The binder covers a patch of the probable chemoreceptor glutamine deamidase CheD, a bacterial protein, where glycine-rich loops and short strands leave backbone exposed among hydrophobic side chains. Charged residues line the rim. All structures and binding effects described here come from computation, with no measurement behind them.

Target sequence: MKKISVGIADLRIAQSPNVLISYGLGSCVGVALHDPFEKIGGLAHVMLPTASGIRTGDPLKYADSAIEMIVVRMVDAGCARGALLAKMAGGADMFLCSASDVRPKIGERNVEAVRAKLKELRIPLVAEDVGGNYGRTVELETATGVFTVRSVRLGSKRL

Starting design, a 67-residue minibinder: SNLSLKEKAMITFNKLKARLKNMGIKLDKDIESIIFDIVLETVEKFQELTIEEYVEIAEKKVLKILN

In silico complex, binder last:
């Protein structure tokens, strides 16, 4: 069993019994996809909501592009598109900005972009741990599909 | 010393913000949130570094990502 690290604006695919881990989820969102029959998992660490408007740099920065790429790579690795299940965590507001701000914070926008893209691709989002004001670390066990979310404030939670 | 991960992240974040502003990089709320996440990843992933080392590692990643 290896723990494979997934950095900000990156994604990785792994097979059982490997574990995908991502650190430092503040406003970023960790998006996990799993095929429970092939026991292949993917984890993306997305930092920006959508690719609409002017884009620069690596498409893996954006929720919509990263989710498309993780699905393509999992299908190329042998997954059935219809077997994929999604879980997510992150999307915090680390600074607790003024309550009168009418614009959603970037963390909230990231969460909604992930929801919208998974709905577009018809991939069920079966668990989530989002929002709040604390950082998270996540681990996806490819053998089981269990998505463990850790934070200093709240400890460990299995999704 | 005895700095918590949160304290390390905040000190590193504030120093990095100042350096980026001196480079002429505009820091709105969205960009600051991204920078904070990069700092948080750095201090969680690499234990027992100095604040200057955390700043240098995080700065390189910020500049690569914002490019």
């Amino acid at each position: 069993m290896k723990k494979i690290s997934v950095g900000i604006a990156d994604l990785r695919i792994a097979q059982s019994p490997n574990v995908l881990i991502s650190y430092g989820l503040g406003s970023c969102v960790g998006v996990a996809l799993h095929d429970p029959f092939e026991k292949i998992g993917g984890l993306a660490h997305v930092m920006l909501p959508t690719a609409s408007g002017i884009r620069t740099g690596d498409p893996l920065k954006y929720a919509d592009s990263a989710i498309e790429m993780i699905v393509v790579r999992m299908v190329d690795a042998g997954c059935a598109r219809g077997a994929l299940l999604a879980k997510m965590a992150g999307g915090a507001d680390m600074f607790l900005c003024s309550a009168s701000d009418v614009r959603p914070k970037i963390g909230e926008r990231n969460v909604e972009a992930v929801r919208a893209k998974l709905k577009e691709l018809r991939i069920p989002l079966v668990a989530e741990d989002v929002g709040g004001n604390y950082g998270r670390t996540v681990e996806l066990e490819t053998a089981t599909g269990v998505f463990t979310v850790r934070s200093v404030r709240l400890g460990s939670k299995r999704l | 010393s005895n700095l918590s991960l949160k304290e390390k992240a905040m000190i590193t974040f504030n120093k990095l913000k100042a350096r980026l502003k001196n480079m002429g990089i505009k820091l709105d709320k969205d960009i600051e949130s991204i920078i904070f996440d990069i700092v948080l990843e750095t201090v969680e992933k690499f234990q027992e570094l100095t604040i200057e080392e955390y700043v240098e590692i995080a700065e390189k990643k910020v500049l690569k990502i914002l490019n």

The binder's second helix makes most of the starting interface. Its Ile34 rests on target Met47, Leu48 and Ile106, its Phe36 on Met94 and Phe95, and its Asp37 hydrogen-bonds to the loop from Gly26 to Cys28. Each variant is made from the best design so far and compared with it.

## Variant 1: K29H

Consider K29H. Does it raise, lower, or preserve predicted binding? It preserves it, more or less.

Binder Lys29, in the second helix, lies against target Cys97 and forms a salt bridge with Asp101. Histidine gives up these contacts and leans on target Lys105. The even trade suggests that this salt bridge is worth little, as is common where water competes for the charges. The edit is not kept.

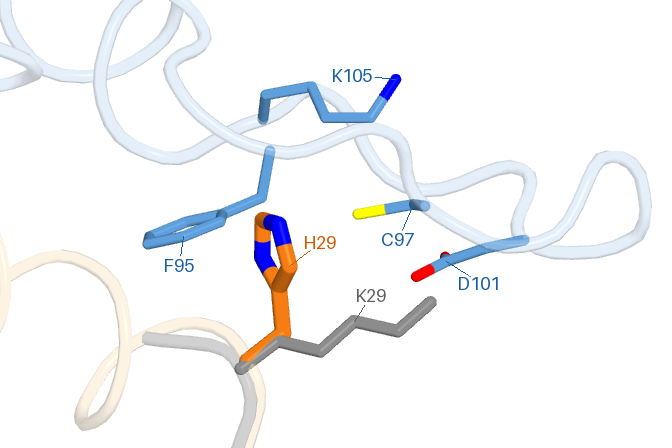
K29H near target Cys97, Asp101 and Lys105, with the old side chain in gray, the new one in orange and target residues in blue. Throughout, dashed lines are the polar contacts of just the one model drawn; the text goes by what most predictions agree on, which may be fewer bonds.

## Variant 2: K61A

Does K61A make the modelled association less stable? Yes, it does.

The binder's Lys61, in the third helix, only grazes target Gly7 and Ile8, and alanine makes no lasting contact. So small a change in contacts hardly explains the loss. Lysine stays.

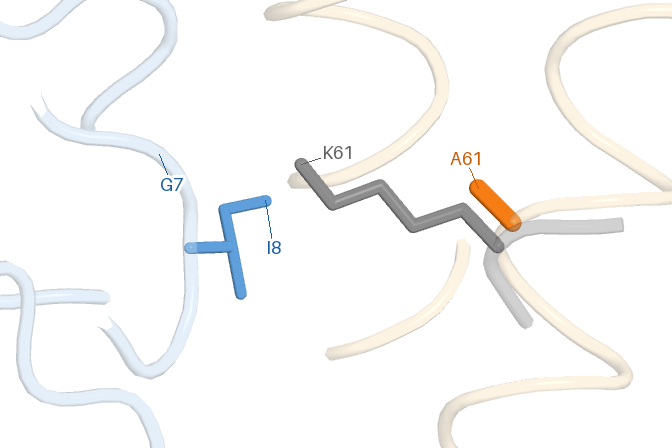
K61A with target Gly7 and Ile8.

## Variant 3: K61I

Does K61I represent an improvement in predicted binding? No, it is a regression.

Isoleucine is larger than alanine, but it too finds no steady hold on target Gly7 or Ile8. Both replacements remove a long, positively charged side chain, so reach or charge may matter here, perhaps within the binder itself. Lysine is again retained.

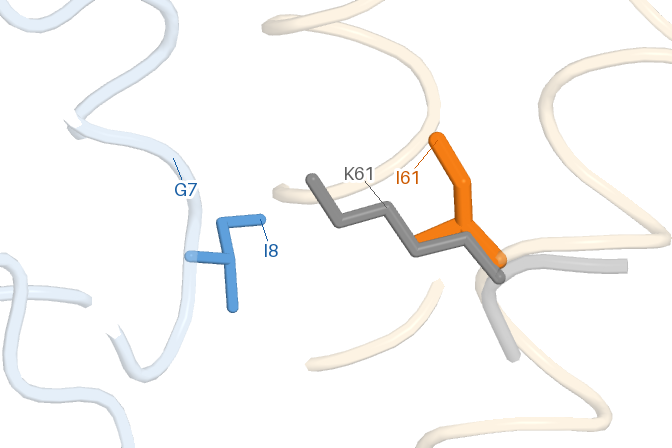
K61I with target Gly7 and Ile8.

## Variant 4: E41R, K45E and I65M

Is the combination of E41R, K45E and I65M expected to favor binding? No, it is strongly unfavorable.

Beforehand, binder Glu41 hydrogen-bonds to the backbone of target Ile8 and lies against Ile8 and Tyr23. Binder Lys45 brushes target Ser5, and Ile65 rests on target Met47. The variant cannot be placed reliably on the target, so its contacts are unknown. Arginine cannot accept a hydrogen bond as glutamate does, which makes E41R a suspect, but the edits cannot be separated. All are discarded.

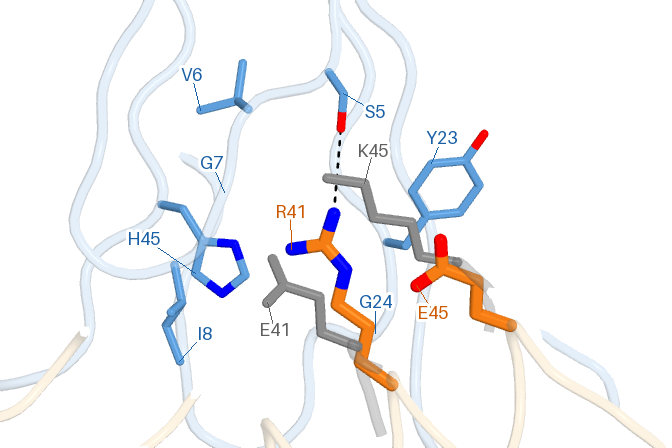
E41R and K45E near target Ser5, Gly7, Ile8 and Tyr23.

## Variant 5: K6E

Before K6E goes on an order sheet, does it hurt predicted binding? No, it actually helps.

Neither lysine nor glutamate at this position in the binder's first helix touches the target consistently, so contacts do not explain the gain. The charge reversal might act at a distance or steady the helix, whose first turns often suit acidic residues. K6E is carried forward.

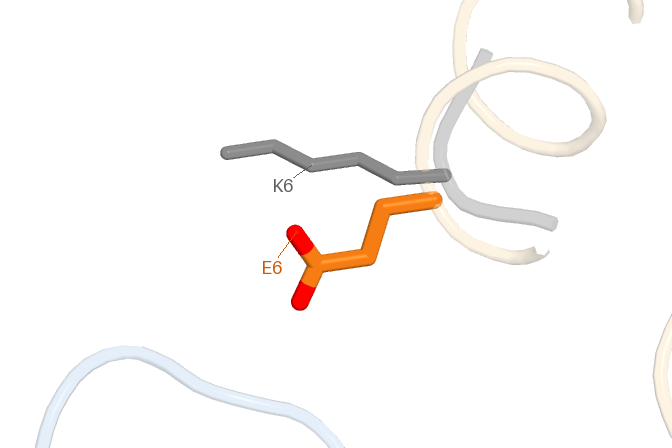
K6E, with no target residue close enough to be drawn.

## Variant 6: E44F

Would dropping E44F from the panel mean missing a better binder? Yes, it is predicted to bind better.

Binder Glu44, in the second helix, rests on target Tyr23 and hydrogen-bonds to Thr137 and the Gly24 backbone. Phenylalanine gives up those bonds and covers Tyr23, Gly24 and Gly135. Glycines leave a flat surface that a ring can lie against, probably at less cost than burying a charge.

Elsewhere, binder Glu6 gains a hydrogen bond to the backbone of target Gly135, while Asp37 settles against target Ser27 and loses its bond to Gly26. E44F joins K6E in the best design so far.

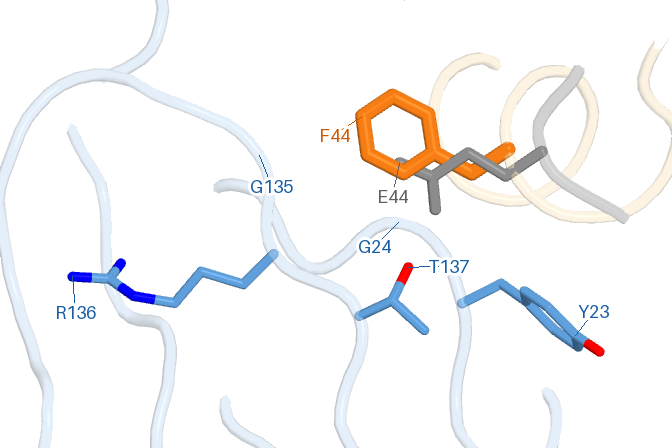
E44F with target Tyr23, Gly24, Gly135 and Thr137.

## Variant 7: D30A, F36V and E41L

Consider D30A, F36V and E41L together. Do they raise, lower, or preserve computed binding? They lower it sharply.

Binder Asp30 forms salt bridges with target Arg103 and Arg109, whereas alanine merely skims Ile106. Val36 still meets target Met94 and Phe95, with less surface than phenylalanine offers. Leu41 sits on target Gly7 and Ile8 but cannot make glutamate's backbone hydrogen bond.

Binder Ile34 also slips off target Leu48. New contacts from Asp37 to target Gly26 and from Leu40 to target Met94 evidently do not compensate. Any of the edits could be responsible, and none is kept.

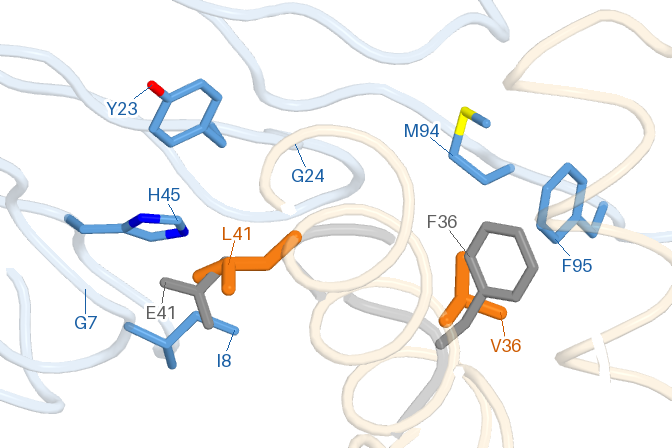
E41L and F36V with target Gly7, Ile8, Tyr23, Met94 and Phe95.

## Variant 8: D37S

Does D37S make the association less stable? No, predicted stability is about the same.

Binder Asp37, midway along the second helix, hydrogen-bonds to target Ser27 and to the backbone of Ser27 and Cys28. Serine only lightly touches this loop and its neighbors. Binder Leu40 gains contact with target Met94, while Asp30 loses its salt bridge to target Arg109 and Ile65 leaves target Met47.

The contacts would suggest a decline. Perhaps aspartate's bonds only just repay the cost of stripping water from its charge. With no gain from the edit, Asp37 stays.

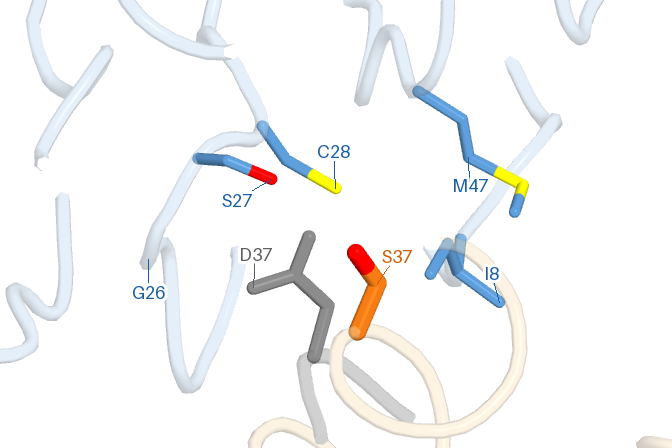
D37S with target Gly26, Ser27, Cys28 and Met47.

## Variant 9: I65L

Is I65L an improvement? No, modelled binding is neither better nor worse.

Binder Ile65, near the end of the third helix, touches target Ile8 and Met47, and its backbone hydrogen-bonds to the target's Lys61. Leucine keeps only that bond, which needs no particular side chain. The lost packing appears to count for little, and the edit is not adopted here.

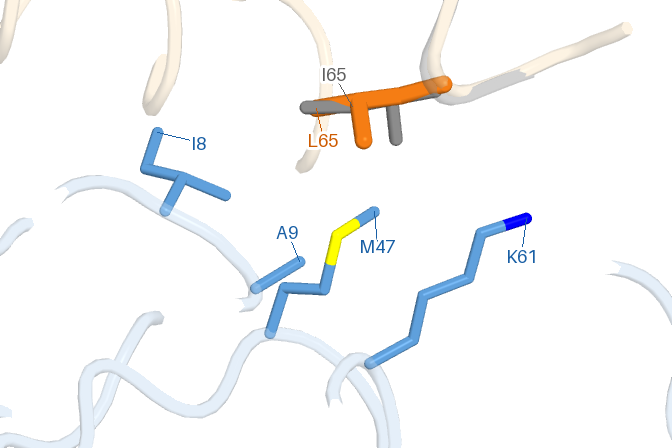
I65L with target Ile8, Met47 and Lys61.

## Variant 10: L40F

Is L40F a favorable change for predicted binding? No, it is very unfavorable.

Binder Leu40, in the second helix, sits on target Gly24. Phenylalanine also reaches Met94 and Gly135, but binder Phe44 loses its contact with Gly135, and Glu6 loses its hydrogen bond there. The larger ring seems to crowd out its neighbors, so touching more of the target brings no benefit. Leucine stays.

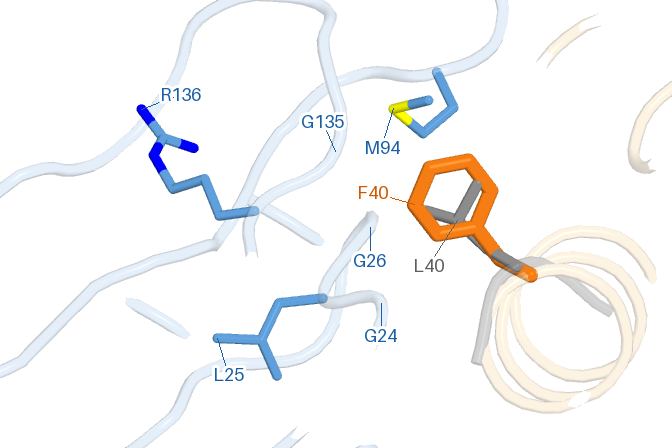
L40F with target Gly24, Met94 and Gly135.

## Variant 11: I38N, L40S and F44A

Do I38N, L40S and F44A together hurt binding? Yes, computed binding suffers badly.

Binder Asn38 still meets target Ile8, but puts a polar group where isoleucine offered a hydrophobic one. Ser40 stays on target Gly24 and adds a hydrogen bond to its backbone. Ala44 keeps target Tyr23 but leaves Gly24 and Gly135, and binder Glu6 loses its bond to Gly135.

The likely cause is the combined loss of hydrophobic surface, though each edit's share is unknown. None is carried forward.

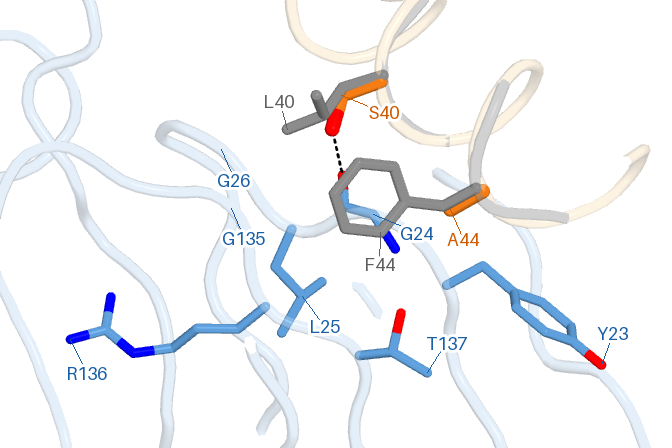
F44A and L40S with target Tyr23, Gly24 and Gly135.

## Variant 12: K29E, F44L and K45E

Would leaving out the variant with K29E, F44L and K45E mean missing a better binder? No, predicted binding declines.

Binder Lys29 is by now only loosely in touch with target Asp101. Glutamate brings a like charge near that residue but forms a salt bridge with Lys105. Binder Glu45, like the lysine it replaces, hydrogen-bonds to target Ser5 and rests on Tyr23.

Leu44 keeps target Tyr23 but not Gly24 or Gly135. Binder Glu6 again loses its Gly135 bond, while Asp37 regains one to target Gly26. Losing the ring is a plausible cause, though the charge reversals may contribute. The edits are set aside.

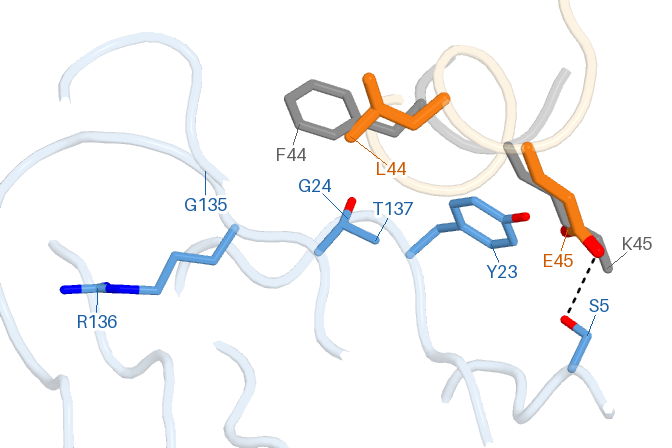
F44L and K45E with target Ser5, Tyr23, Gly24 and Gly135.

## Variant 13: K29S, E32R and I65L

Consider K29S, E32R and I65L. Do they raise, lower, or preserve predicted binding? They raise it.

Binder Ser29 gives up lysine's faint contact with target Asp101. In the same helix, Glu32 scarcely reaches target Phe95, whereas arginine lies against it, and its long chain and flat, charged tip suit an aromatic ring. Binder Leu65 keeps target Ile8 and the backbone bond to target Lys61 but leaves Met47.

I65L alone was neutral, which points toward the other edits or the combination, without isolating a cause. All three are carried forward.

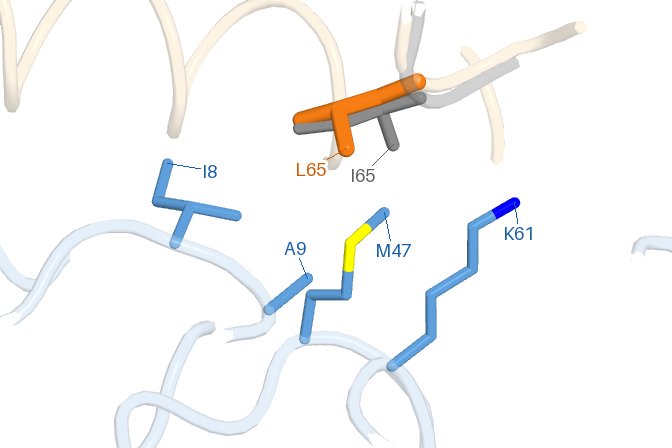
I65L with target Ile8, Met47 and Lys61.

## Variant 14: F36Q

Does F36Q make the modelled complex less stable? Yes, the association weakens.

Binder Phe36 covers target Met94 and Phe95, while glutamine holds only Phe95. A polar amide is probably a poor partner for this greasy pair, and the smaller valine also appeared in a variant that declined. Phe36 stays.

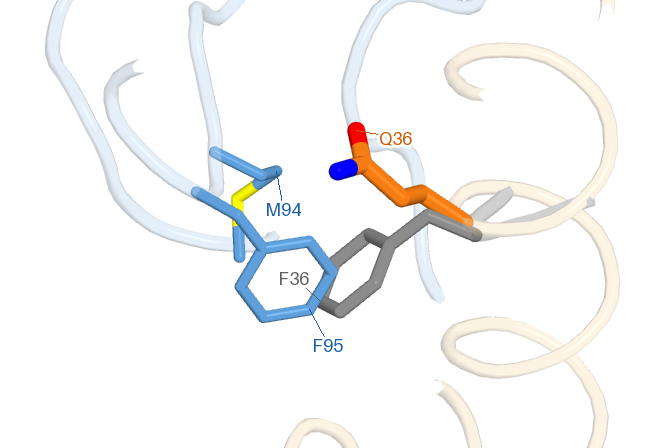
F36Q with target Met94 and Phe95.

## Variant 15: F44E

Does F44E represent an improvement in predicted binding? No, it is a step back.

Restoring the binder's glutamate recovers the hydrogen bonds to target Thr137 and the Gly24 backbone, but removes the ring from Gly24 and Gly135. The first helix loosens too: Glu6 loses target Tyr134 and Gly135, and Met10 loses target Phe95. This reversal supports the inference that the ring both covers the glycines and helps seat that helix. Phe44 stays.

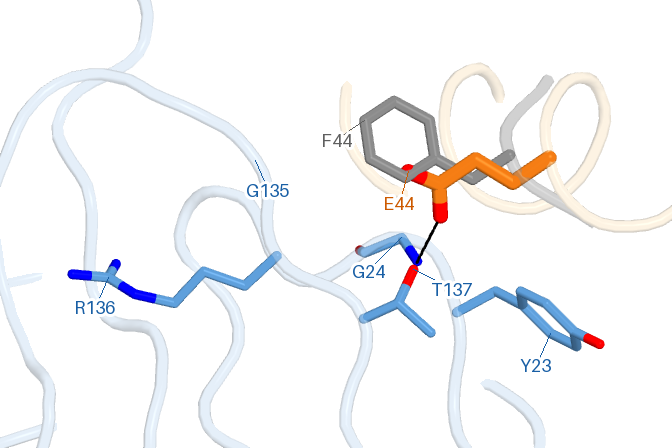
F44E with target Tyr23, Gly24, Gly135 and Thr137.

## Variant 16: L40I

Is L40I expected to be favorable for binding? No, it is unfavorable.

Isoleucine rests on target Gly24 as leucine does, yet binder Glu6 leaves target Tyr134 and Met10 leaves target Phe95. Branching nearer the backbone may shift the packing around it. Together with the phenylalanine result, this suggests that the site depends on leucine's shape. The edit is not kept.

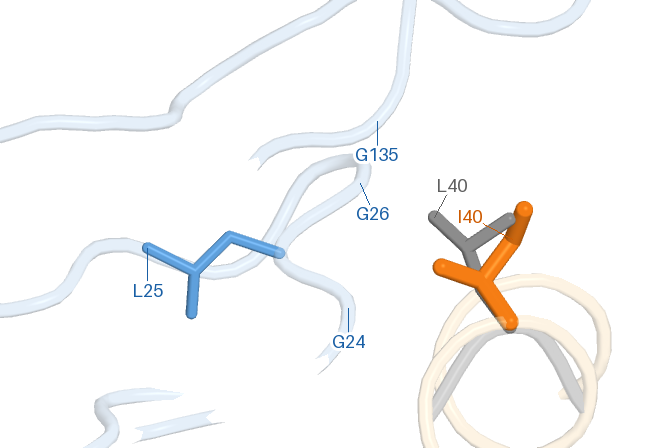
L40I with target Gly24, Leu25, Gly26 and Gly135.

## The resulting design

The best design overall is variant 13, which carries K6E, K29S, E32R, E44F and I65L. It is predicted to bind far better than the starting design, with a confidently modelled interface.

Final sequence: SNLSLEEKAMITFNKLKARLKNMGIKLDSDIRSIIFDIVLETVFKFQELTIEEYVEIAEKKVLKLLN

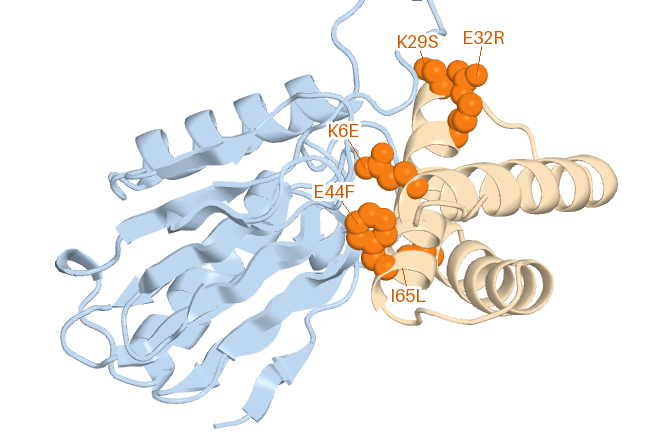
The final complex, with the target in pale blue, the binder in pale orange and the side chains that differ from the start as orange spheres.

## What this target wants

The predictions favor hydrophobic side chains of the right shape along the binder's second helix: phenylalanine at 44 over target Tyr23, Gly24 and Gly135, leucine at 40 on Gly24, and phenylalanine at 36 on Met94 and Phe95. They also favor glutamate at binder position 6, which comes to lie by target Tyr134 and Gly135, and lysine at 61, for reasons the contacts leave unclear.

Binder Asp30, Arg32, Ile38 and Glu41 are reasonable to retain, though they were changed only alongside other edits. Ile34, which covers target Met47 and Leu48, was never varied. Binder positions 29, 37 and 65 appear more tolerant.

The predictions argue against a bulkier or differently branched residue at 40, a polar one at 36, and giving up the ring at 44. Extra hydrogen bonds or extra contacts are not expected to help if they displace the packing around the target's exposed glycines.